The target was an adhesin from Motilimonas, or possibly a single domain of that protein. The site lay mostly on strands, where a stretch containing threonine, proline and glutamate adjoined a surface of leucine, phenylalanine, tyrosine and charged side chains.

Target sequence: MKYSFACLALLFSTSSFANAVIDCTYTQVSDRDGLTPTELQLKFELNPDGPRGFVIDDKGTRQVQLVYKGNGASFIDESSTGEVFLTTVDRQLNSTHSRHQVSLQGSLFPQQYYGKCKANKPW

The binder was a nanobody of 115 residues, which began as: QVQLVESGGGLVQAGGSLRLSCAASGFIVSKTFTAWYRQAPGKEREWVAAIRARNGKTKYADSVKGRFTISRDNAKNTVYLQMNSLKPEDTAVYYCYVQKWYQYWGQGTQVTVSA

In silico complex, binder last:
Amino acid sequence: MKYSFACLALLFSTSSFANAVIDCTYTQVSDRDGLTPTELQLKFELNPDGPRGFVIDDKGTRQVQLVYKGNGASFIDESSTGEVFLTTVDRQLNSTHSRHQVSLQGSLFPQQYYGKCKANKPW
Amino acid sequence: QVQLVESGGGLVQAGGSLRLSCAASGFIVSKTFTAWYRQAPGKEREWVAAIRARNGKTKYADSVKGRFTISRDNAKNTVYLQMNSLKPEDTAVYYCYVQKWYQYWGQGTQVTVSA
């Protein structure tokens, strides 16, 4: 009976390194005030083999719709509050992040963020 | 849960000063982008001042530069807006703002500057 250790080693090996982590920092936002300074930090996970995309929000990790192409990736995020956010990262790790929102007064409140990302491995 | 409670608003004569406070809970102000916005009657909410998490660098709208100062007290987890040389044009509801994955707003505090 010599089979138990091989199974455990395979499970640890596959679970630890499946996804790329893409860590983005946005330093400018465009809205009704024009282009203003900001500091928004967002994290994404991407499994290139699926492909599958994830966001890491204030409550944890959740799967989102991924558009995965040779020139980059887009994450389409329907938040738990019903907003739709779009994030695109190119292969040079430049990124835009868009929020399309309606205020409680019923007015549009669009925002476009500009930033750069870092990836912990190829994606 | 993120909570933001503004205070320190009121009625003041032109040329006067006020200090607004934003008491924060559910996050650490020194690790989070925070800002002040204001909304005058019949106008859109506009950015006033911001302080970055990483280096504490501050930025101001041109209309308040040199008169307003944003700061924070990390021990009290509180953000401040010192408003000097107030003008009637500064009359608005002032909102504390925090940017994480989601955007969080306080309830606002009224500032009224009389001529």

Residues were numbered sequentially along each chain, without an antibody numbering scheme. All structures were modeled, and every statement about binding is a prediction drawn from them, not a measurement. The starting design, which had no reliable pose on the target, served as the first running best.

The first variant changed the binder's Gln103, in CDR3, to Pro, and predicted binding improved greatly. A defined complex emerged, with the proline just grazing the target's Arg99, Gln111 and Tyr113. Such light contact hardly explained the gain, but proline restricts the backbone and may have held the loop in a suitable shape. This variant became the running best.

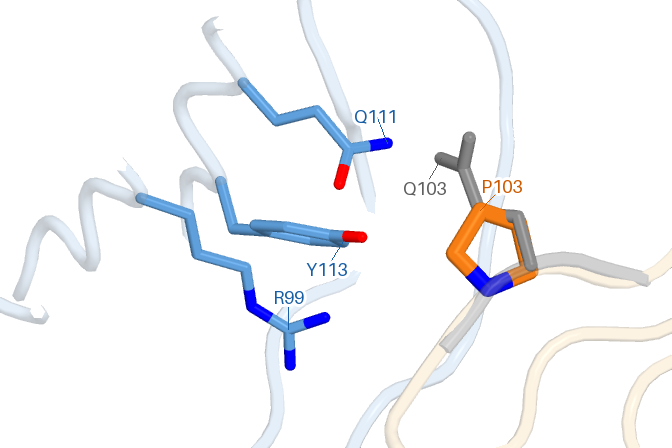
Gln103 to Pro near the target's Arg99, Gln111 and Tyr113, with the old binder laid onto the new pose, the old side chain gray, the new one orange and target residues blue. Only one of the repeated predictions is pictured each time, with dashes for its possible hydrogen bonds; only those that persist from model to model count as bonds in the text.

Per the model, Phe33 to His in CDR1, together with Tyr102 to Asp in CDR3, probably lowered affinity sharply. The phenylalanine had rested against the target's Pro37, Thr38 and Glu39, while the tyrosine had packed against and hydrogen-bonded to its Glu83. The variant had no dependable pose. A more polar ring at 33 or an acid facing Glu83 could each have been responsible.

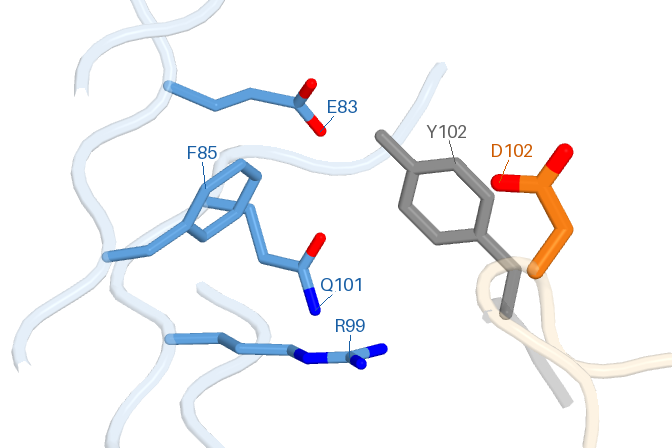
Tyr102 to Asp, laid onto the earlier pose, with the target's Glu83, Phe85, Arg99 and Gln101.

For the variant combining Phe33 to Tyr with Arg52 to Phe in CDR2, modeled binding deteriorated severely. Tyr33 kept contact with the target's Thr38 and Glu39 but lost Pro37. Phe52 lay against all three, without the arginine's salt bridge to Glu39. The pose shifted, and in the binder's framework Glu44 gained a salt bridge to the target's Arg32, while Tyr37 lost its hold on Thr36 and Arg45 its salt bridge to Asp33.

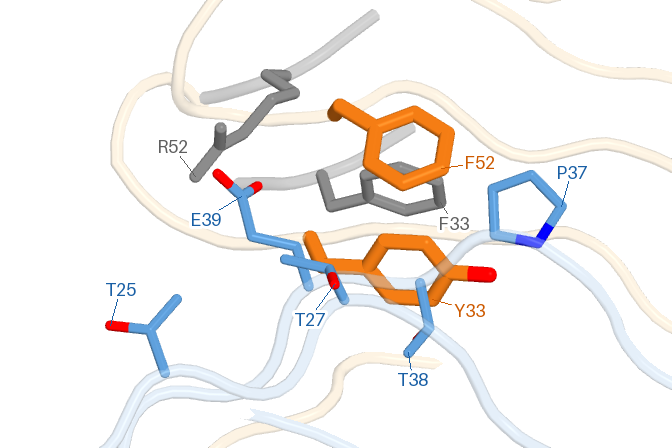
Phe33 to Tyr and Arg52 to Phe beside the target's Pro37, Thr38 and Glu39.

Phe33 to Lys with Arg52 to Tyr was predicted to be strongly unfavorable. No convincing pose remained. The pair removed both the ring that covered the target's Pro37 to Glu39 and the arginine that paired with Glu39, and a flexible lysine evidently did not make up for them.

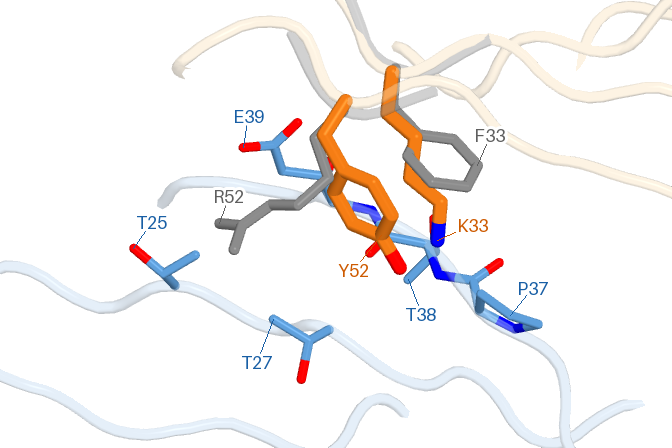
Phe33 to Lys and Arg52 to Tyr, laid onto the earlier pose, near the target's Pro37, Thr38 and Glu39.

With Trp101 to Leu in CDR3, predicted binding held steady. The tryptophan had packed against the target's Leu42, Phe85 and Arg99, whereas leucine retained only the backbone hydrogen bond to Arg99. New contacts, from the binder's Tyr102 to the target's Phe85 and from its Tyr37 to Asp33, may have offset the loss. The running best still differed from the start only at Pro103.

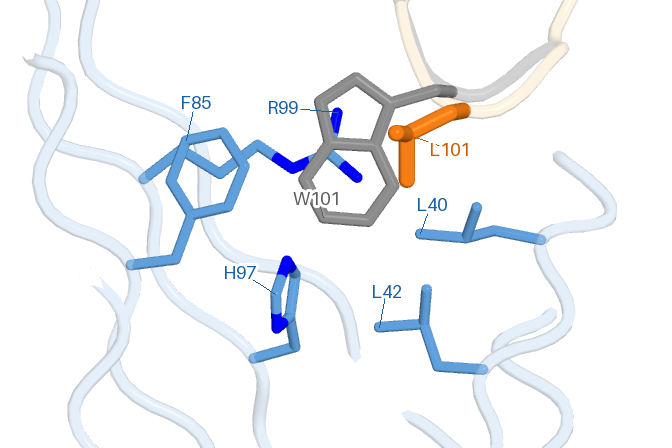
Trp101 to Leu among the target's Leu42, Phe85 and Arg99.

According to the model, Arg52 to Phe with Tyr102 to Arg probably raised affinity. Phe52 still packed against the target's Glu39, though the salt bridge was gone, and Arg102 merely brushed the target's Arg99 in place of the tyrosine's contacts with Glu83. These changes did not account for the gain, but they suggested that position 52 needed no charge. Both replacements were carried forward.

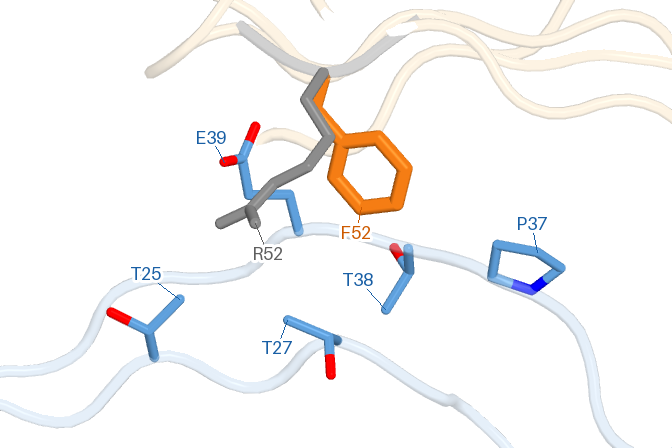
Arg52 to Phe beside the target's Pro37, Thr38 and Glu39.

For Phe52 to Leu with Tyr97 to Trp in CDR3, computed binding fell steeply. The model could no longer place the binder reliably. Phe52 had lain against the target's Glu39, and Tyr97 had only skimmed Thr38. Losing a flat ring at one position or adding bulk at the other might have unseated the binder.

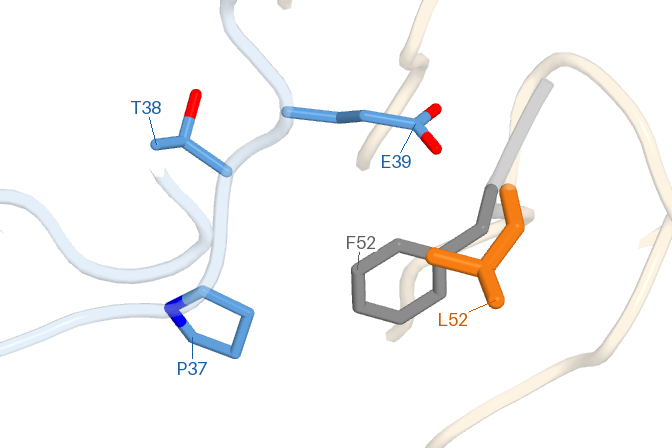
Phe52 to Leu, laid onto the earlier pose, near the target's Pro37, Thr38 and Glu39.

Phe33 to Val with Pro103 to His was highly unfavorable in the prediction. This variant also lacked a settled pose. Valine offered much less surface to the target's Pro37 to Glu39, and histidine removed the proline's backbone restraint near Arg99, Phe109, Gln111 and Tyr113. The two effects could not be separated.

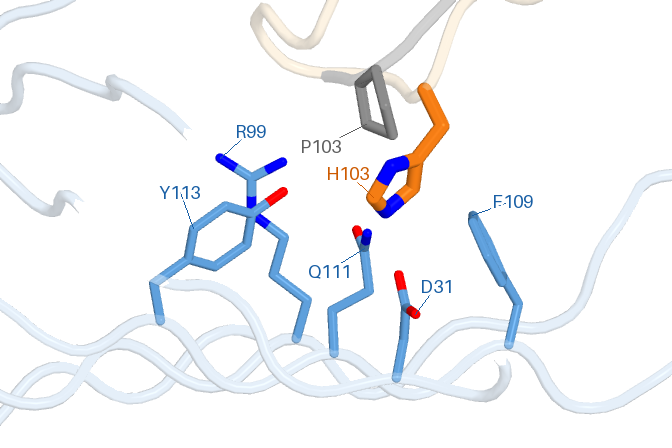
Pro103 to His, laid onto the earlier pose, with the target's Arg99, Phe109, Gln111 and Tyr113.

With Lys100 to Tyr in CDR3, predicted binding deteriorated greatly. The lysine had made only glancing contact with the target's Leu40, yet this single replacement left no credible pose. The contacts gave no explanation, although the lysine's charge may have suited the target's nearby Asp58, or a rigid ring may not have fitted.

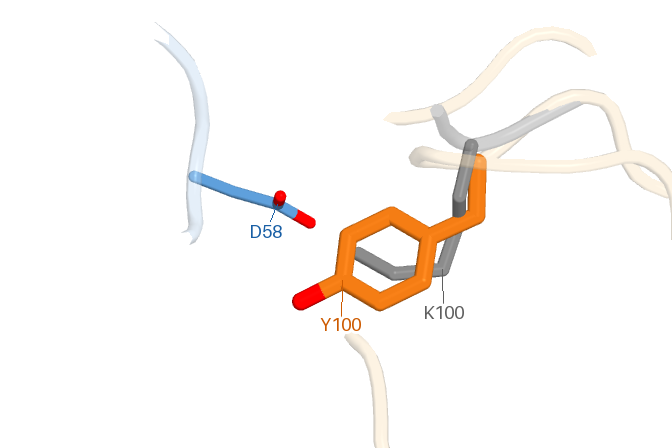
Lys100 to Tyr, laid onto the earlier pose, with the target's Asp58.

The model indicated that Arg54 to Ser in CDR2, with Trp101 to Phe, probably boosted affinity. Arg54 had scarcely reached the target's Glu39 and Gln41, but serine formed both backbone and side-chain hydrogen bonds with Glu39. Phe101 kept the tryptophan's packing on Phe85 and Arg99 and its backbone bond to Arg99, and also reached Leu42, which the tryptophan no longer did in this background. The binder's Arg102 gained a salt bridge to Glu83. Smaller residues seemed to allow a closer fit, and the pair entered the running best.

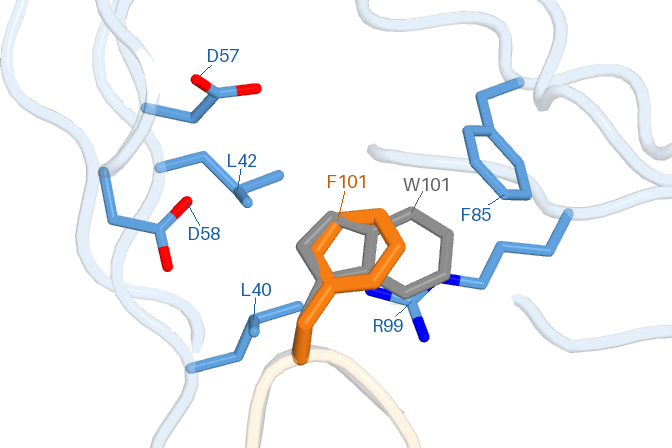
Trp101 to Phe among the target's Leu40, Leu42, Phe85 and Arg99.

For the Lys59 to Trp variant, in CDR2, modeled binding weakened. The lysine had lightly touched the target's Pro37, whereas tryptophan found no lasting contact, although the binder's Gln99 now packed against the target's Leu40. A large ring without a partner presumably contributed little, and the lost positive charge may have mattered.

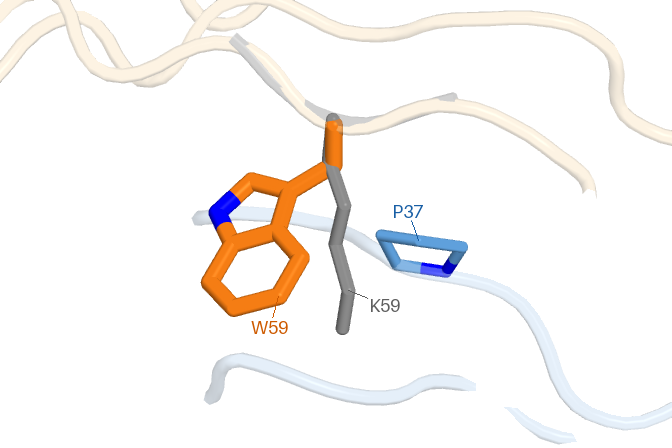
Lys59 to Trp near the target's Pro37.

Arg102 to Tyr had essentially no predicted effect. The salt bridge to the target's Glu83 gave way to a hydrogen bond and to packing against Glu83 and Phe85, and the binder's Gln99 again met Leu40. The two ways of engaging the glutamate appeared equivalent, hinting that the earlier gain from Phe52 and Arg102 owed more to Phe52. Arginine was retained.

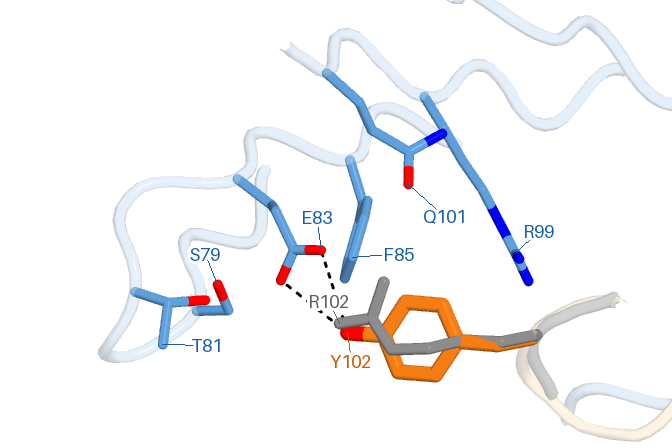
Arg102 to Tyr with the target's Glu83, Phe85 and Arg99.

With Ser54 to Ala, computed binding stayed about level. Alanine lost the side-chain hydrogen bond to the target's Glu39 but preserved the backbone one. The hydroxyl therefore seemed dispensable, perhaps because water satisfied it equally well in the free binder. Serine stayed in the running best.

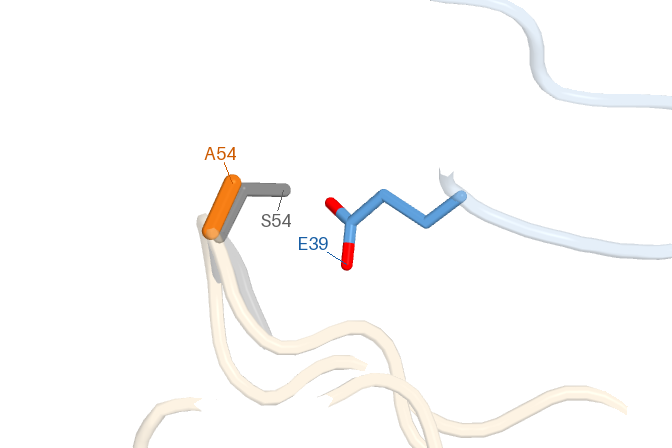
Ser54 to Ala beside the target's Glu39.

Per the model, Phe33 to Trp with Arg102 to Tyr probably reduced affinity greatly. Trp33 touched the target's Thr38 and Glu39 but not Pro37, and the pose moved. Tyr102 lay against Ser79 and Phe85 and hydrogen-bonded to Arg62, away from Glu83, while the binder's Tyr37 and Arg45 lost contacts with Thr36 and Asp33. Since Arg102 to Tyr alone had been neutral, the tryptophan was the likely cause. Like tyrosine at 33, it seemed too large to sit as phenylalanine had.

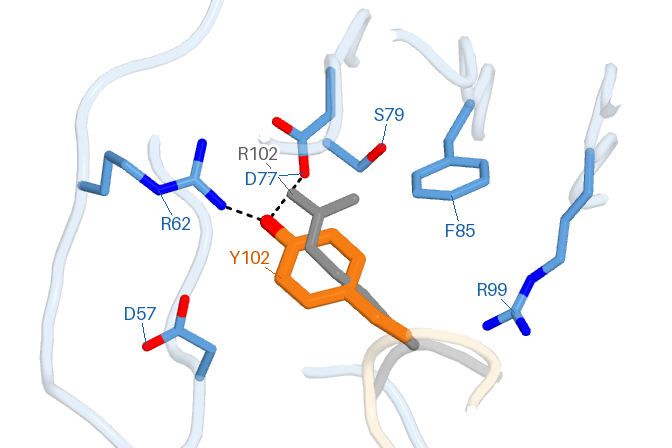
Arg102 to Tyr, with the old binder laid onto the new pose, near the target's Arg62, Ser79 and Phe85.

For the variant pairing Phe33 to Leu with Tyr97 to His, predicted binding dropped sharply. No trustworthy pose was found. Leucine preserved hydrophobicity but not the flat face presented to the target's Pro37 to Glu39, which suggested that shape mattered. Histidine, replacing a tyrosine at the edge of Thr38, could also have contributed.

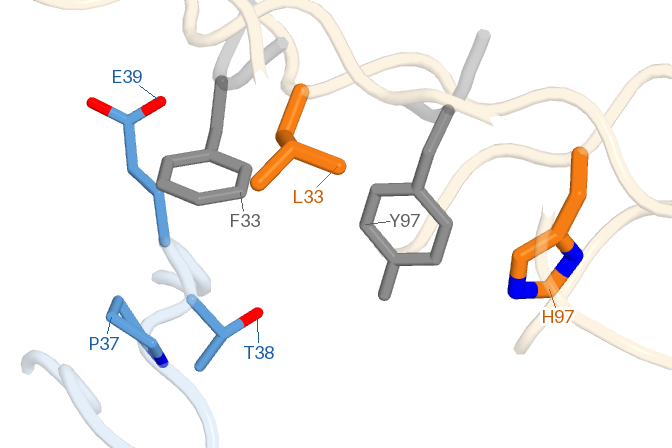
Phe33 to Leu and Tyr97 to His near the target's Pro37, Thr38 and Glu39.

Phe101 to Tyr was strongly unfavorable in the model. The ring still packed against the target's Leu42 and Phe85 and the backbone bond to Arg99 survived, but packing against Arg99 was lost. The binder's Gln99 gained contact with Leu40. The added hydroxyl found no hydrogen-bond partner, and burying it in a largely nonpolar spot was a plausible cost.

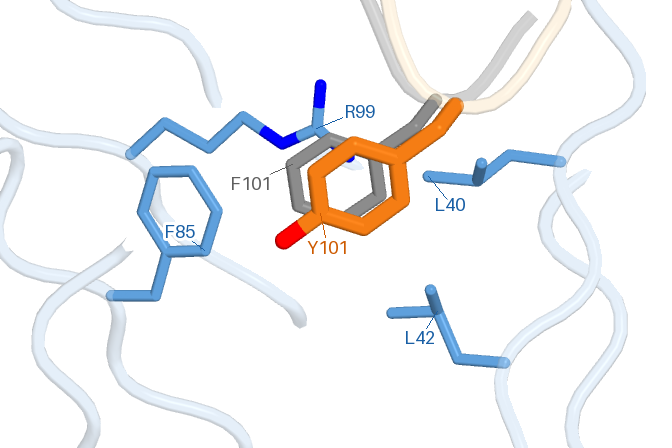
Phe101 to Tyr among the target's Leu40, Leu42, Phe85 and Arg99.

With Phe52 to Leu and Ser54 to Lys, predicted binding declined. Leu52 still packed against the target's Glu39, and the binder's Gln99 picked up Leu40. Lys54 kept only the backbone bond, forming no salt bridge with the glutamate. As alanine had been tolerated at 54, the missing hydroxyl was an unlikely cause, leaving the lysine's length and charge or the lost ring at 52.

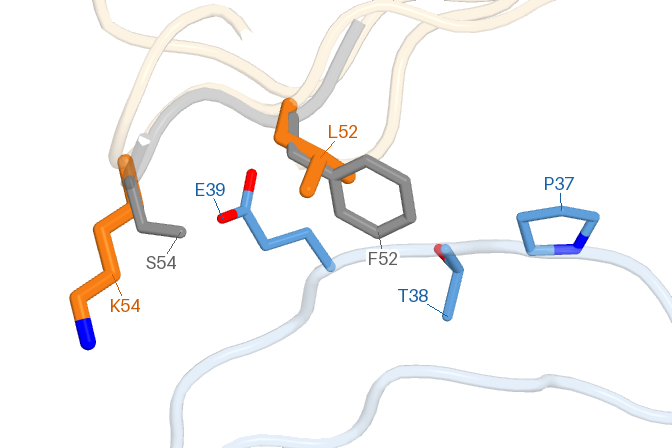
Phe52 to Leu and Ser54 to Lys beside the target's Pro37, Thr38 and Glu39.

By the model's estimate, Phe52 to Tyr with Phe101 to Leu probably lowered affinity substantially. Tyr52 maintained packing against the target's Glu39, but Leu101 lost its packing on Leu42, Phe85 and Arg99 and kept only the backbone bond. The binder's Gln99 again touched Leu40. Leucine had matched tryptophan earlier, with Tyr102 there to cover Phe85, so it might simply have fallen short of phenylalanine here. A cost from Tyr52 could not be excluded.

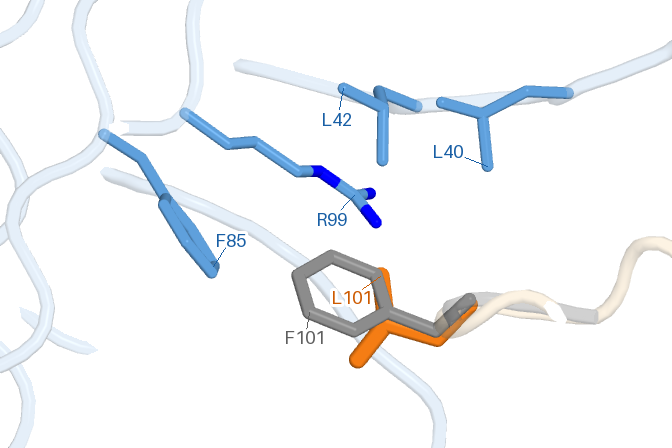
Phe101 to Leu among the target's Leu40, Leu42, Phe85 and Arg99.

The best design overall carried Arg52 to Phe, Arg54 to Ser, Trp101 to Phe, Tyr102 to Arg and Gln103 to Pro. It had a confidently modeled interface and was predicted to bind far better than the start.

Final sequence: QVQLVESGGGLVQAGGSLRLSCAASGFIVSKTFTAWYRQAPGKEREWVAAIFASNGKTKYADSVKGRFTISRDNAKNTVYLQMNSLKPEDTAVYYCYVQKFRPYWGQGTQVTVSA

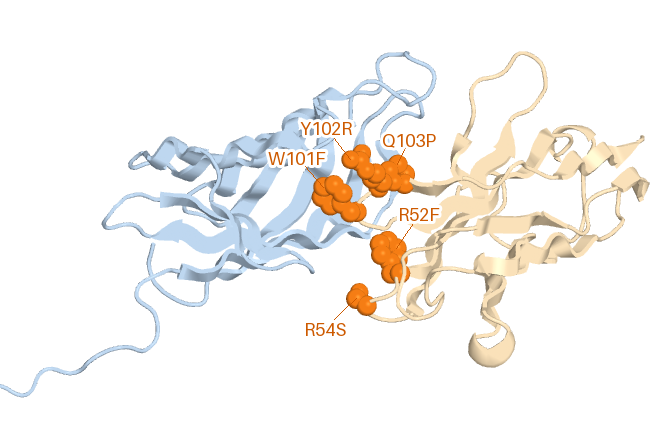
The final complex, with the target pale blue, the binder pale orange and side chains that differ from the start as orange spheres.

The predictions favored a binder that covered two patches with phenylalanine rings. At the target's Pro37 to Glu39, the binder's Phe33 lay across all three residues, supported by Phe52 and by backbone hydrogen bonds to Glu39 from Ala53 and a small residue at 54, serine or alanine. At the target's Leu42, Phe85 and Arg99, the binder's Phe101 supplied packing and a backbone bond, with arginine or tyrosine at 102 engaging Glu83 and proline at 103 probably shaping the loop. Around these, the binder's Gln99 hydrogen-bonded to Thr38 and Tyr113, its Tyr37 held Thr36, its Trp47 covered Thr36 and Pro37, and its Arg45 paired with Asp33.

The predictions disfavored tyrosine at binder positions 100 and 101 and tryptophan at 59. Every variant that replaced Phe33 fared far worse, as did both that replaced Tyr97, although each included a second change. Close fit appeared to count for more than added bulk or additional polar groups.